Designing a minibinder against the mannitol repressor

The target is the mannitol repressor from Pseudomonadota.

Target sequence: MNFDDLSSEELDQHVMERLVFAEEELSPILKGHLFIEKVLETLISRNLVEPKAFFRSTRSYDLKVDLAFAMGLLNNKYYSAFKAINKVRNNYAHKHDYKVTLEELNAFKFDWVEVQNKAFAVACEKSIGEGASIATMFLCWKAIHLLDKQED

Starting binder sequence: MSKREATKEEREIYKMFLSFLKQFEQVFLAYFAESGWSKEDVEEVEKLFKKKRKYAKKKIKKLKKK

The predicted pose of the binder on its target:
């Protein structure tokens, strides 16, 4: 980047965009991914005789989503979406200039009502990062209801 | 794991969810103010957020009461 040609106001705006909005894009996906991981851990734990033995070691998100699917705790739609957010999160973690695509965010989506589709479309028109925030939130809405099957 | 430990952990998940909802709701409403959405569409989305907040608050309250 060449700062010599930028005014003071342009430099401040550019720095703000790099530091604030890029982090805000990543933060919602990281927060959503962590949240879904906690849901997976809870689902698995409820269905194991000795969950402490399994979780004594650190278990990857990938292992937890695969195990939950293999145990019949996730259907294909949940499994596919939970794999999709993990791929996006890994790309952000490992690729400096990675920007999520609309196609990648559409892989988070299943069984949205019409107003959710509208909200996603509007957010994506503003920026893909805002689309990522909305899609991640809607996936977390799906995820939390997995716990309803295990109510006592 | 004891019933108390499991209930405490589950309650924390709903608290985390509620905190996440509140953060996104503020950002999301600012979007609609800037994007020129109809009042009807804004209200419909607000209803979705309200429904999920009420759901989470009910779960937190139920788990606290034993």
């Amino acid at each position: 980047m060449n700062f010599d040609d930028l005014s003071s106001e342009e430099l401040d705006q550019h720095v703000m965009e790099r530091l604030v909005f890029a982090e805000e894009e990543l933060s919602p996906i990281l927060k959503g991914h962590l949240f879904i991981e906690k849901v997976l851990e809870t689902l698995i734990s409820r269905n194991l005789v000795e969950p402490k033995a399994f979780f004594r070691s650190t278990r990857s998100y990938d292992l937890k989503v695969d195990l939950a699917f293999a145990m019949g705790l996730l259907n294909n739609k949940y499994y596919s979406a939970f794999k999709a957010i993990n791929k996006v999160r890994n790309n952000y973690a490992h690729k400096h200039d990675y920007k999520v695509t609309l196609e990648e965010l559409n892989a988070f989506k299943f069984d949205w009502v019409e107003v959710q589709n509208k909200a996603f479309a509007v957010a994506c028109e503003k920026s893909i990062g805002e689309g990522a925030s909305i899609a991640t939130m809607f996936l977390c809405w799906k995820a939390i209801h997995l716990l309803d099957k295990q109510e006592d | 794991m004891s019933k108390r430990e499991a209930t405490k952990e589950e309650r924390e998940i709903y608290k985390m969810f509620l905190s996440f909802l509140k953060q996104f709701e503020q950002v999301f409403l600012a979007y609609f103010a800037e994007s020129g959405w109809s009042k009807e569409d804004v209200e419909e989305v607000e209803k979705l957020f309200k429904k999920k907040r009420k759901y989470a608050k009910k779960k937190i309250k139920k788990l606290k009461k034993k």

All structures here are computed models, and every verdict on binding is a prediction drawn from them rather than a measurement.

The first round changes K to I at position 59 of the binder, and the design ranks far lower than its parent, the best design so far. In the parent, this lysine on the second helix forms salt bridges with the target's D148 and E151. Isoleucine cannot pair with acids, which may explain why no reliable complex is predicted. The lysine stays.

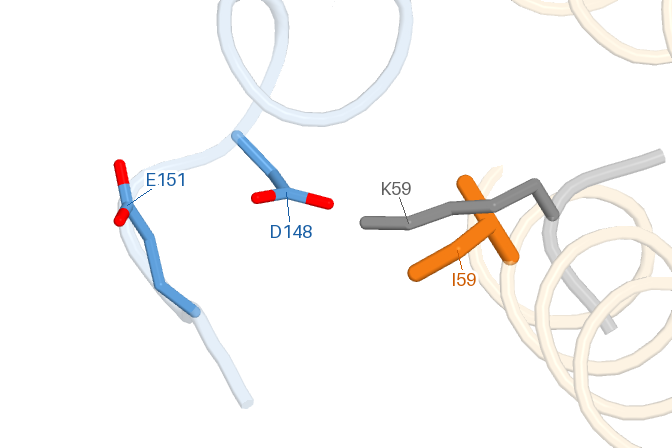
K to I at position 59 beside target D148 and E151, with the old side chain gray, the new one orange and target residues blue. Only one of the repeated predictions is pictured each time, with dashes for its possible hydrogen bonds; the description keeps to bonds found in a majority of the models.

Round 2 replaces F with Y at position 32, on the first helix, and the ranking is about the same. Either ring rests against target A119, so the added hydroxyl appears to offer little. The parent is kept.

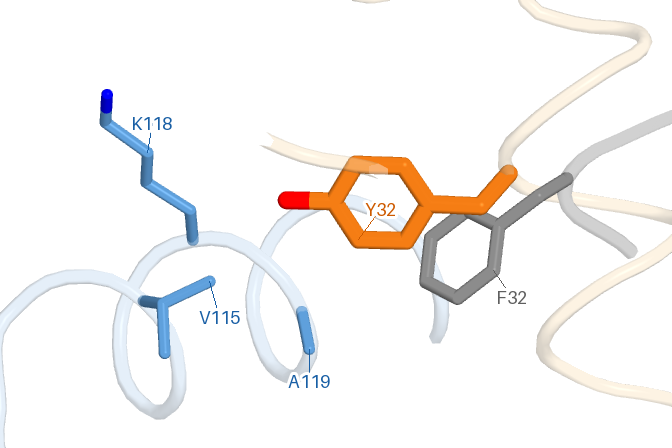
F to Y at position 32, near target V115, K118 and A119.

Round 3 combines F to L at position 20, F to H at position 32 and D to Y at position 41. The result ranks about level with the parent. The leucine keeps target K31 and adds F35, while the histidine loses A119. The tyrosine gives up a salt bridge to target K118, instead lying against K118 and V122 and hydrogen bonding to the A119 backbone. Gains and losses may cancel, and none of these replacements is retained.

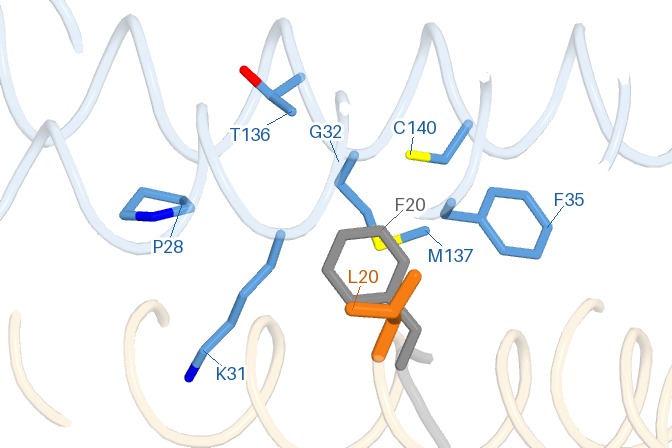
F to L at position 20, with target residues including K31 and F35.

With L to V at position 48, round 4 ranks far worse. The parent's leucine extends from the second helix to target V115 and W141, whereas the variant yields no trustworthy pose. Valine is shorter and less favorable in helices, and either property could be responsible. Leucine remains.

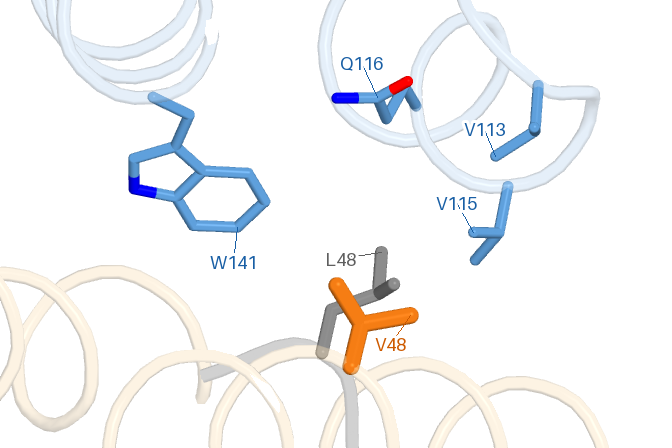
L to V at position 48, near target V113, V115, Q116 and W141.

Round 5 changes F to Y at position 24, and the design ranks higher. The ring, on the first helix, still meets target P28 and M137 and now also reaches S133. Tyrosine plausibly suits a site where nonpolar side chains border a polar one, although no hydrogen bond is seen. This design becomes the parent.

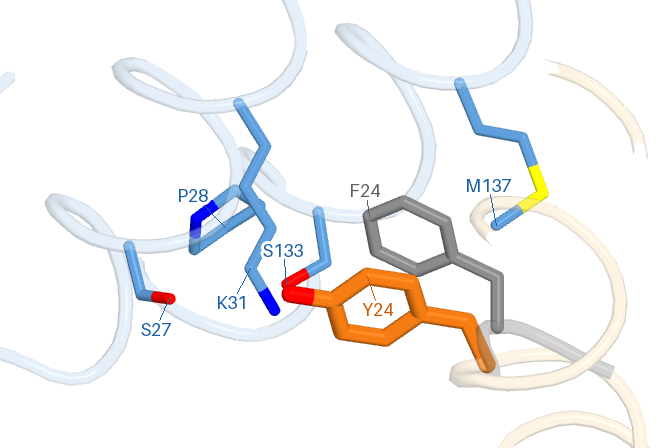
F to Y at position 24, among target P28, S133 and M137.

Replacing I with L at position 13 in round 6 leaves the ranking essentially unchanged. Both side chains touch target F35 and K38, but leucine trades T42 and L147 for V39. The site seems to accept either shape, and isoleucine is kept.

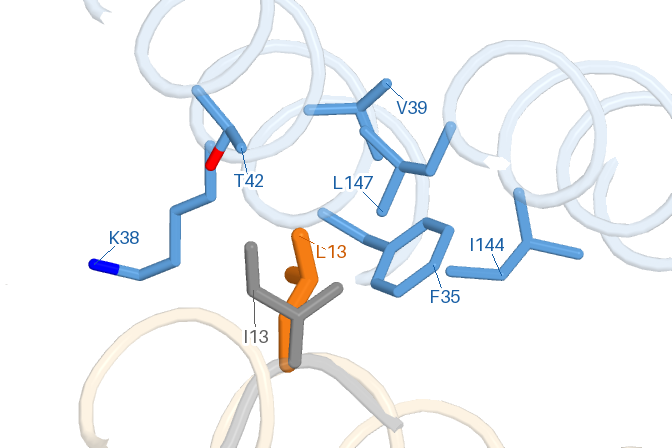
I to L at position 13, with target F35, K38, V39, T42 and L147.

Round 7 makes F to H at position 17, Q to E at position 23 and F to Y at position 28, and ranks far lower. No dependable pose emerges. In the parent, F17 lies against target F35, W141 and I144, Q23 hydrogen bonds to target K31, and F28 covers target S133, I134 and M137. Adding polarity to these largely nonpolar patches may be costly, but no single replacement can be blamed. All are discarded.

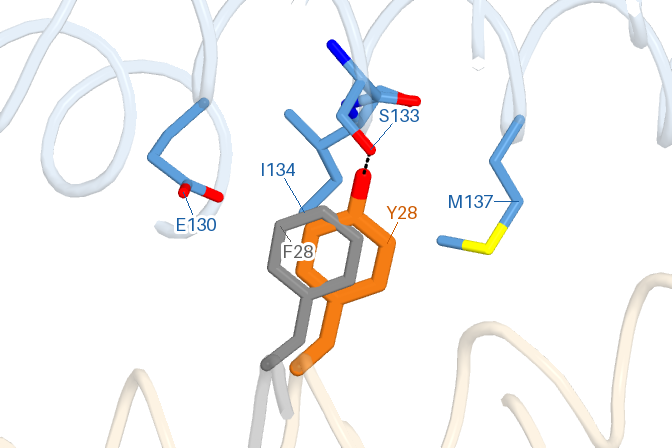
F to Y at position 28, near target E130, S133, I134 and M137.

In round 8, E to M at position 9, W to E at position 37 and L to F at position 48 together rank far worse. The methionine gains a contact with target T42. In the loop between the helices, glutamate keeps target V122, loses A119 and forms a salt bridge with K118, where tryptophan had packed. The phenylalanine leaves target W141 for V115, Q116 and F138. Losing that hold on W141 may matter, though the effects are not separable here. The parent stands.

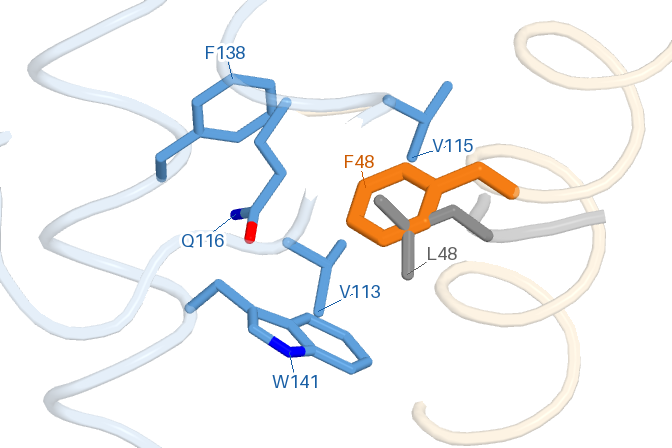
L to F at position 48, with target V115, Q116, F138 and W141.

Round 9 brings M to E at position 16, Y to F at position 31 and L to F at position 48, and falls far below the parent in rank. The glutamate keeps target F35 and adds a salt bridge to K38. F31 loses tyrosine's hydrogen bonds to the backbone of target V122 and K126, but extends its packing to A123 and E130. F48 retains target W141 and adds V113 and V115. Elsewhere, binder F20 slips off target K31 and G32. These contacts do not clearly explain so large a drop, and the variant is set aside.

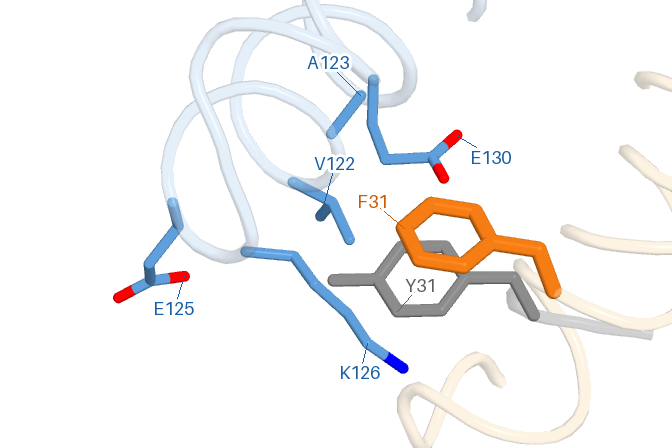
Y to F at position 31, beside target V122, A123, K126 and E130.

Round 10 joins Y to F at position 31, W to E at position 37 and V to L at position 45, and it ranks better. F31 again trades backbone hydrogen bonds for broader packing, across target V122, A123, K126 and E130. E37 keeps only target V122 of the tryptophan's partners, and the longer L45 reaches target A119 instead of V115. Binder F32 also gains target V115. Removing the bulky tryptophan may let its neighbors settle against this target helix, but the credit belongs to the set. All three replacements pass into the new parent.

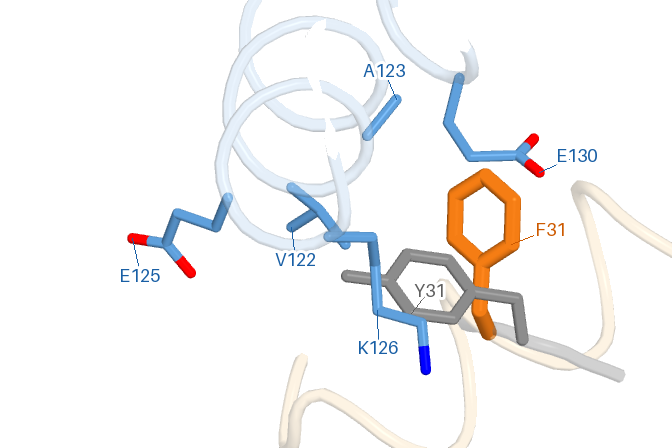
Y to F at position 31, with target V122, A123, E125, K126 and E130.

A to L at position 6, in round 11, ranks much like the parent. Alanine has no lasting contact, and leucine only grazes target T42, S45 and R46. This spot near the start of the first helix is probably too peripheral for added bulk to help, and alanine stays.

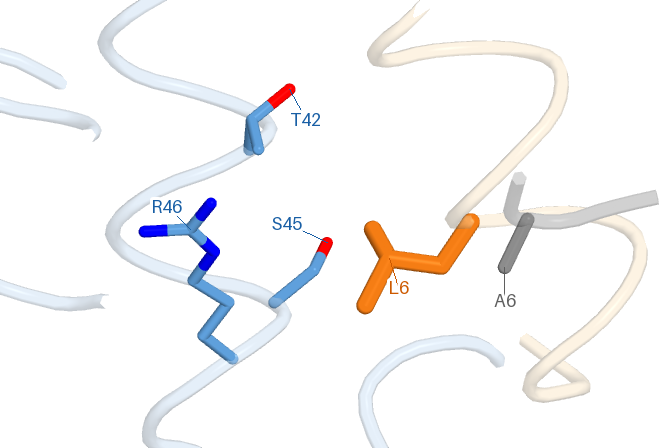
A to L at position 6, near target T42, S45 and R46.

Round 12 makes L to F at position 48 alone, and the design ranks far lower. The ring retains target W141 and adds V113 and V115, so lost contacts are not the explanation. Since valine also fared badly, the site seems to need leucine's particular size and shape. This replacement could also account for rounds 8 and 9, whose changes at positions 37 and 31 now belong to the parent. Leucine is retained.

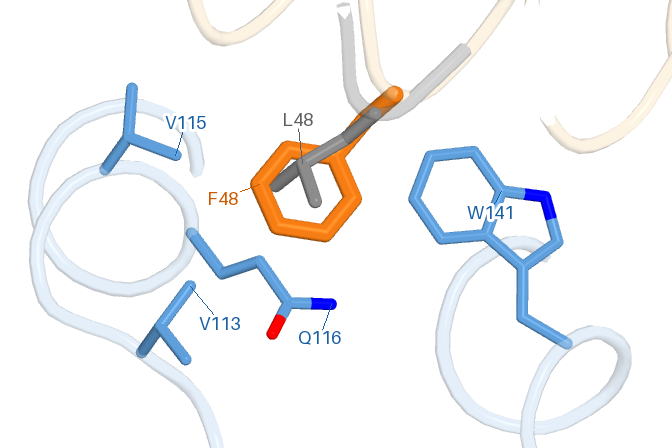
L to F at position 48, among target V113, V115, Q116 and W141.

The ranking holds roughly steady in round 13, with K to Q at position 8. Neither residue engages the target consistently, so the charge here appears unimportant. The parent is unchanged.

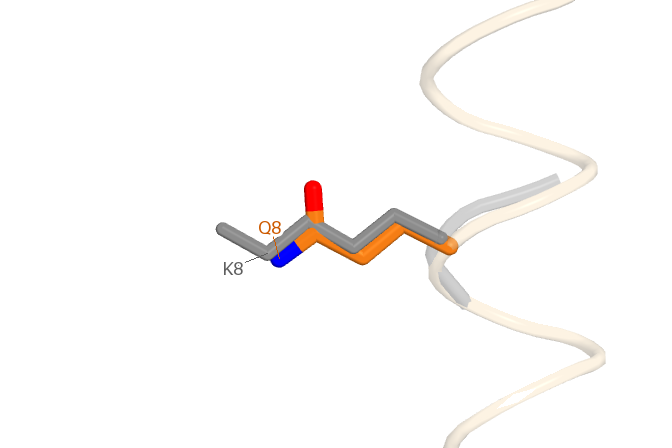
K to Q at position 8, with no target residue close enough to draw.

Round 14 introduces E to N at position 12, Y to R at position 14 and M to E at position 16, and the combination ranks worse. Position 12 has no stable contact before or after. The arginine keeps target I144 and forms salt bridges with D148 and E151, but loses L147. The glutamate pairs with target K38 while giving up methionine's packing on F35 and K38. The new charge pairs perhaps fail to repay the lost nonpolar contact, and the parent is kept.

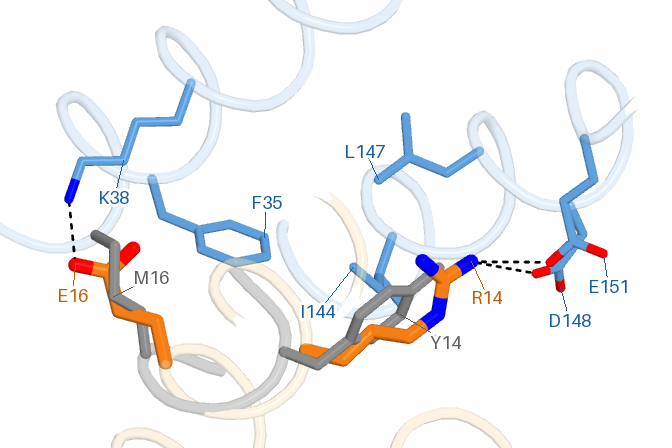
Y to R at position 14 and M to E at position 16, with target F35, K38, I144, L147, D148 and E151.

F to H at position 32, S to I at position 35 and K to R at position 62 make up round 15, which ranks far worse. Histidine loses the phenylalanine's packing on target V115, K118, A119 and V122. Isoleucine touches V122 as serine did, and arginine drops the lysine's salt bridge to target E151. Histidine was tolerated in round 3, but F32 then had less contact to lose and W37 was still present. The ring may matter more now, though the lost salt bridge could also contribute. Nothing is carried forward.

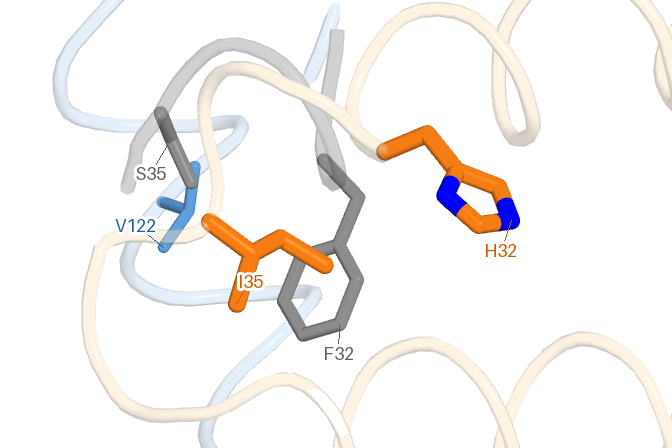
F to H at position 32 and S to I at position 35 near target V122, with the old binder laid onto the new pose.

Round 16 ranks lower with F to D at position 32, K to Y at position 52 and Y to F at position 55. Aspartate, like histidine, makes no lasting contact. Y52 preserves the lysine's packing on target W141 and hydrogen bond to H145, and adds packing on I144 and H145. F55 still lies on target I144 and D148, but loses H145 and the hydrogen bond to D148. The losses at positions 32 and 55 are both plausible causes, and the parent remains.

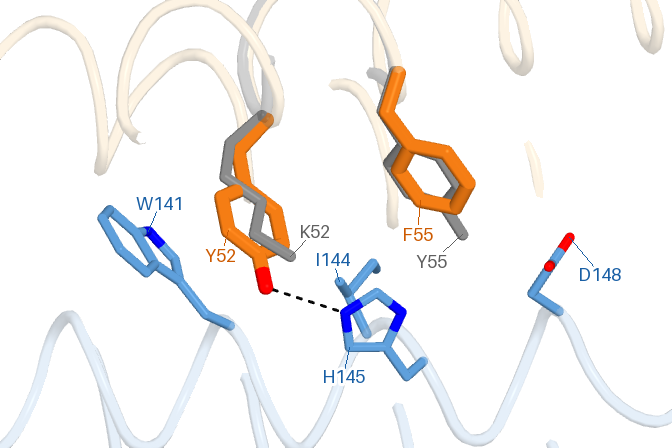
K to Y at position 52 and Y to F at position 55, with target W141, I144, H145 and D148.

In round 17, F to L at position 31 ranks on a par with the parent. Leucine holds target A123 and K126 while letting go of V122 and E130, suggesting that a smaller nonpolar side chain suffices. Phenylalanine is kept.

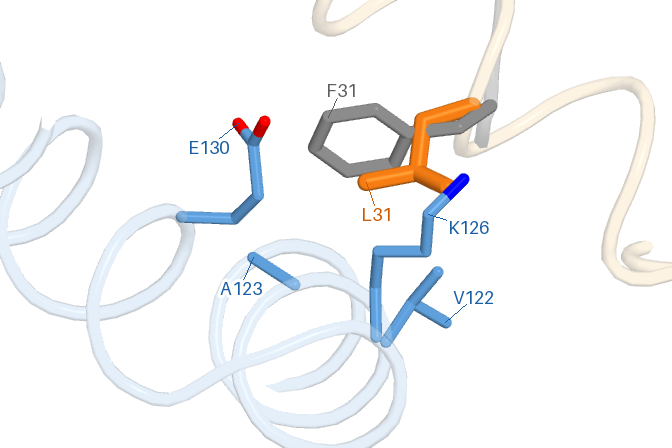
F to L at position 31, beside target V122, A123, K126 and E130.

Round 18 changes L to V at position 21, with no clear shift in rank. Leucine packs against target M137 and W141, which valine only brushes. The same shortening was far more damaging at position 48, so a contact with W141 does not by itself reveal how sensitive a position is. The parent stays.

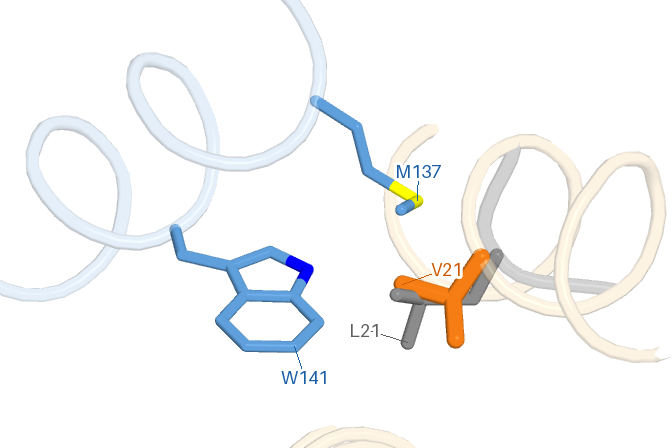
L to V at position 21, near target M137 and W141.

The best design overall is the one from round 10. It carries F to Y at position 24, Y to F at position 31, W to E at position 37 and V to L at position 45. It ranks far higher than the starting binder, and its interface is predicted with confidence.

Final binder sequence: MSKREATKEEREIYKMFLSFLKQYEQVFLAFFAESGESKEDVEELEKLFKKKRKYAKKKIKKLKKK

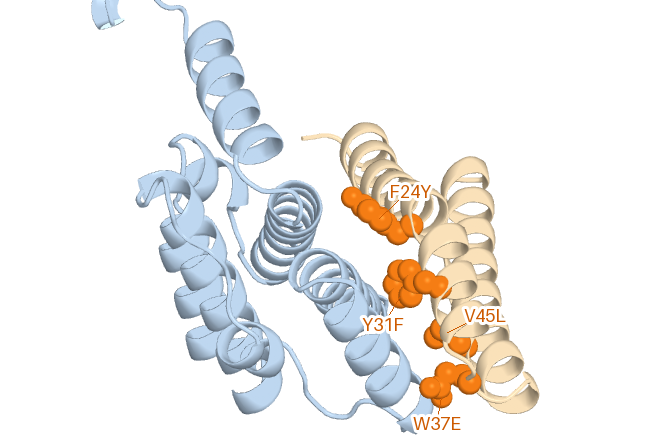
The final complex, with the target pale blue, the binder pale orange and side chains that differ from the start as orange spheres.

For this target, the predictions favor a broad nonpolar face bordered by polar contacts. Binder I13, Y14, M16, F17, F20, L21 and F28 cover the surface around target F35, M137, W141 and I144, with some freedom of shape at positions 13 and 21. Tyrosine is preferred to phenylalanine at position 24, beside target P28 and M137. Along the target helix from V115 to K126, the favored combination has a nonpolar residue at position 31, an aromatic ring at 32, glutamate at 37 and leucine at 45. The second helix does best with leucine at position 48 against target W141 and lysine at 59 facing target D148 and E151. Binder Y55 and K62 support that acidic edge, although neither was changed alone.

The clearest things to avoid are valine or phenylalanine at position 48 and isoleucine in place of the charge at 59. On the less direct evidence of combined replacements, the predictions also discourage polar or charged residues at positions 14, 16, 17 and 32 in place of the present packing side chains, even where a new salt bridge forms.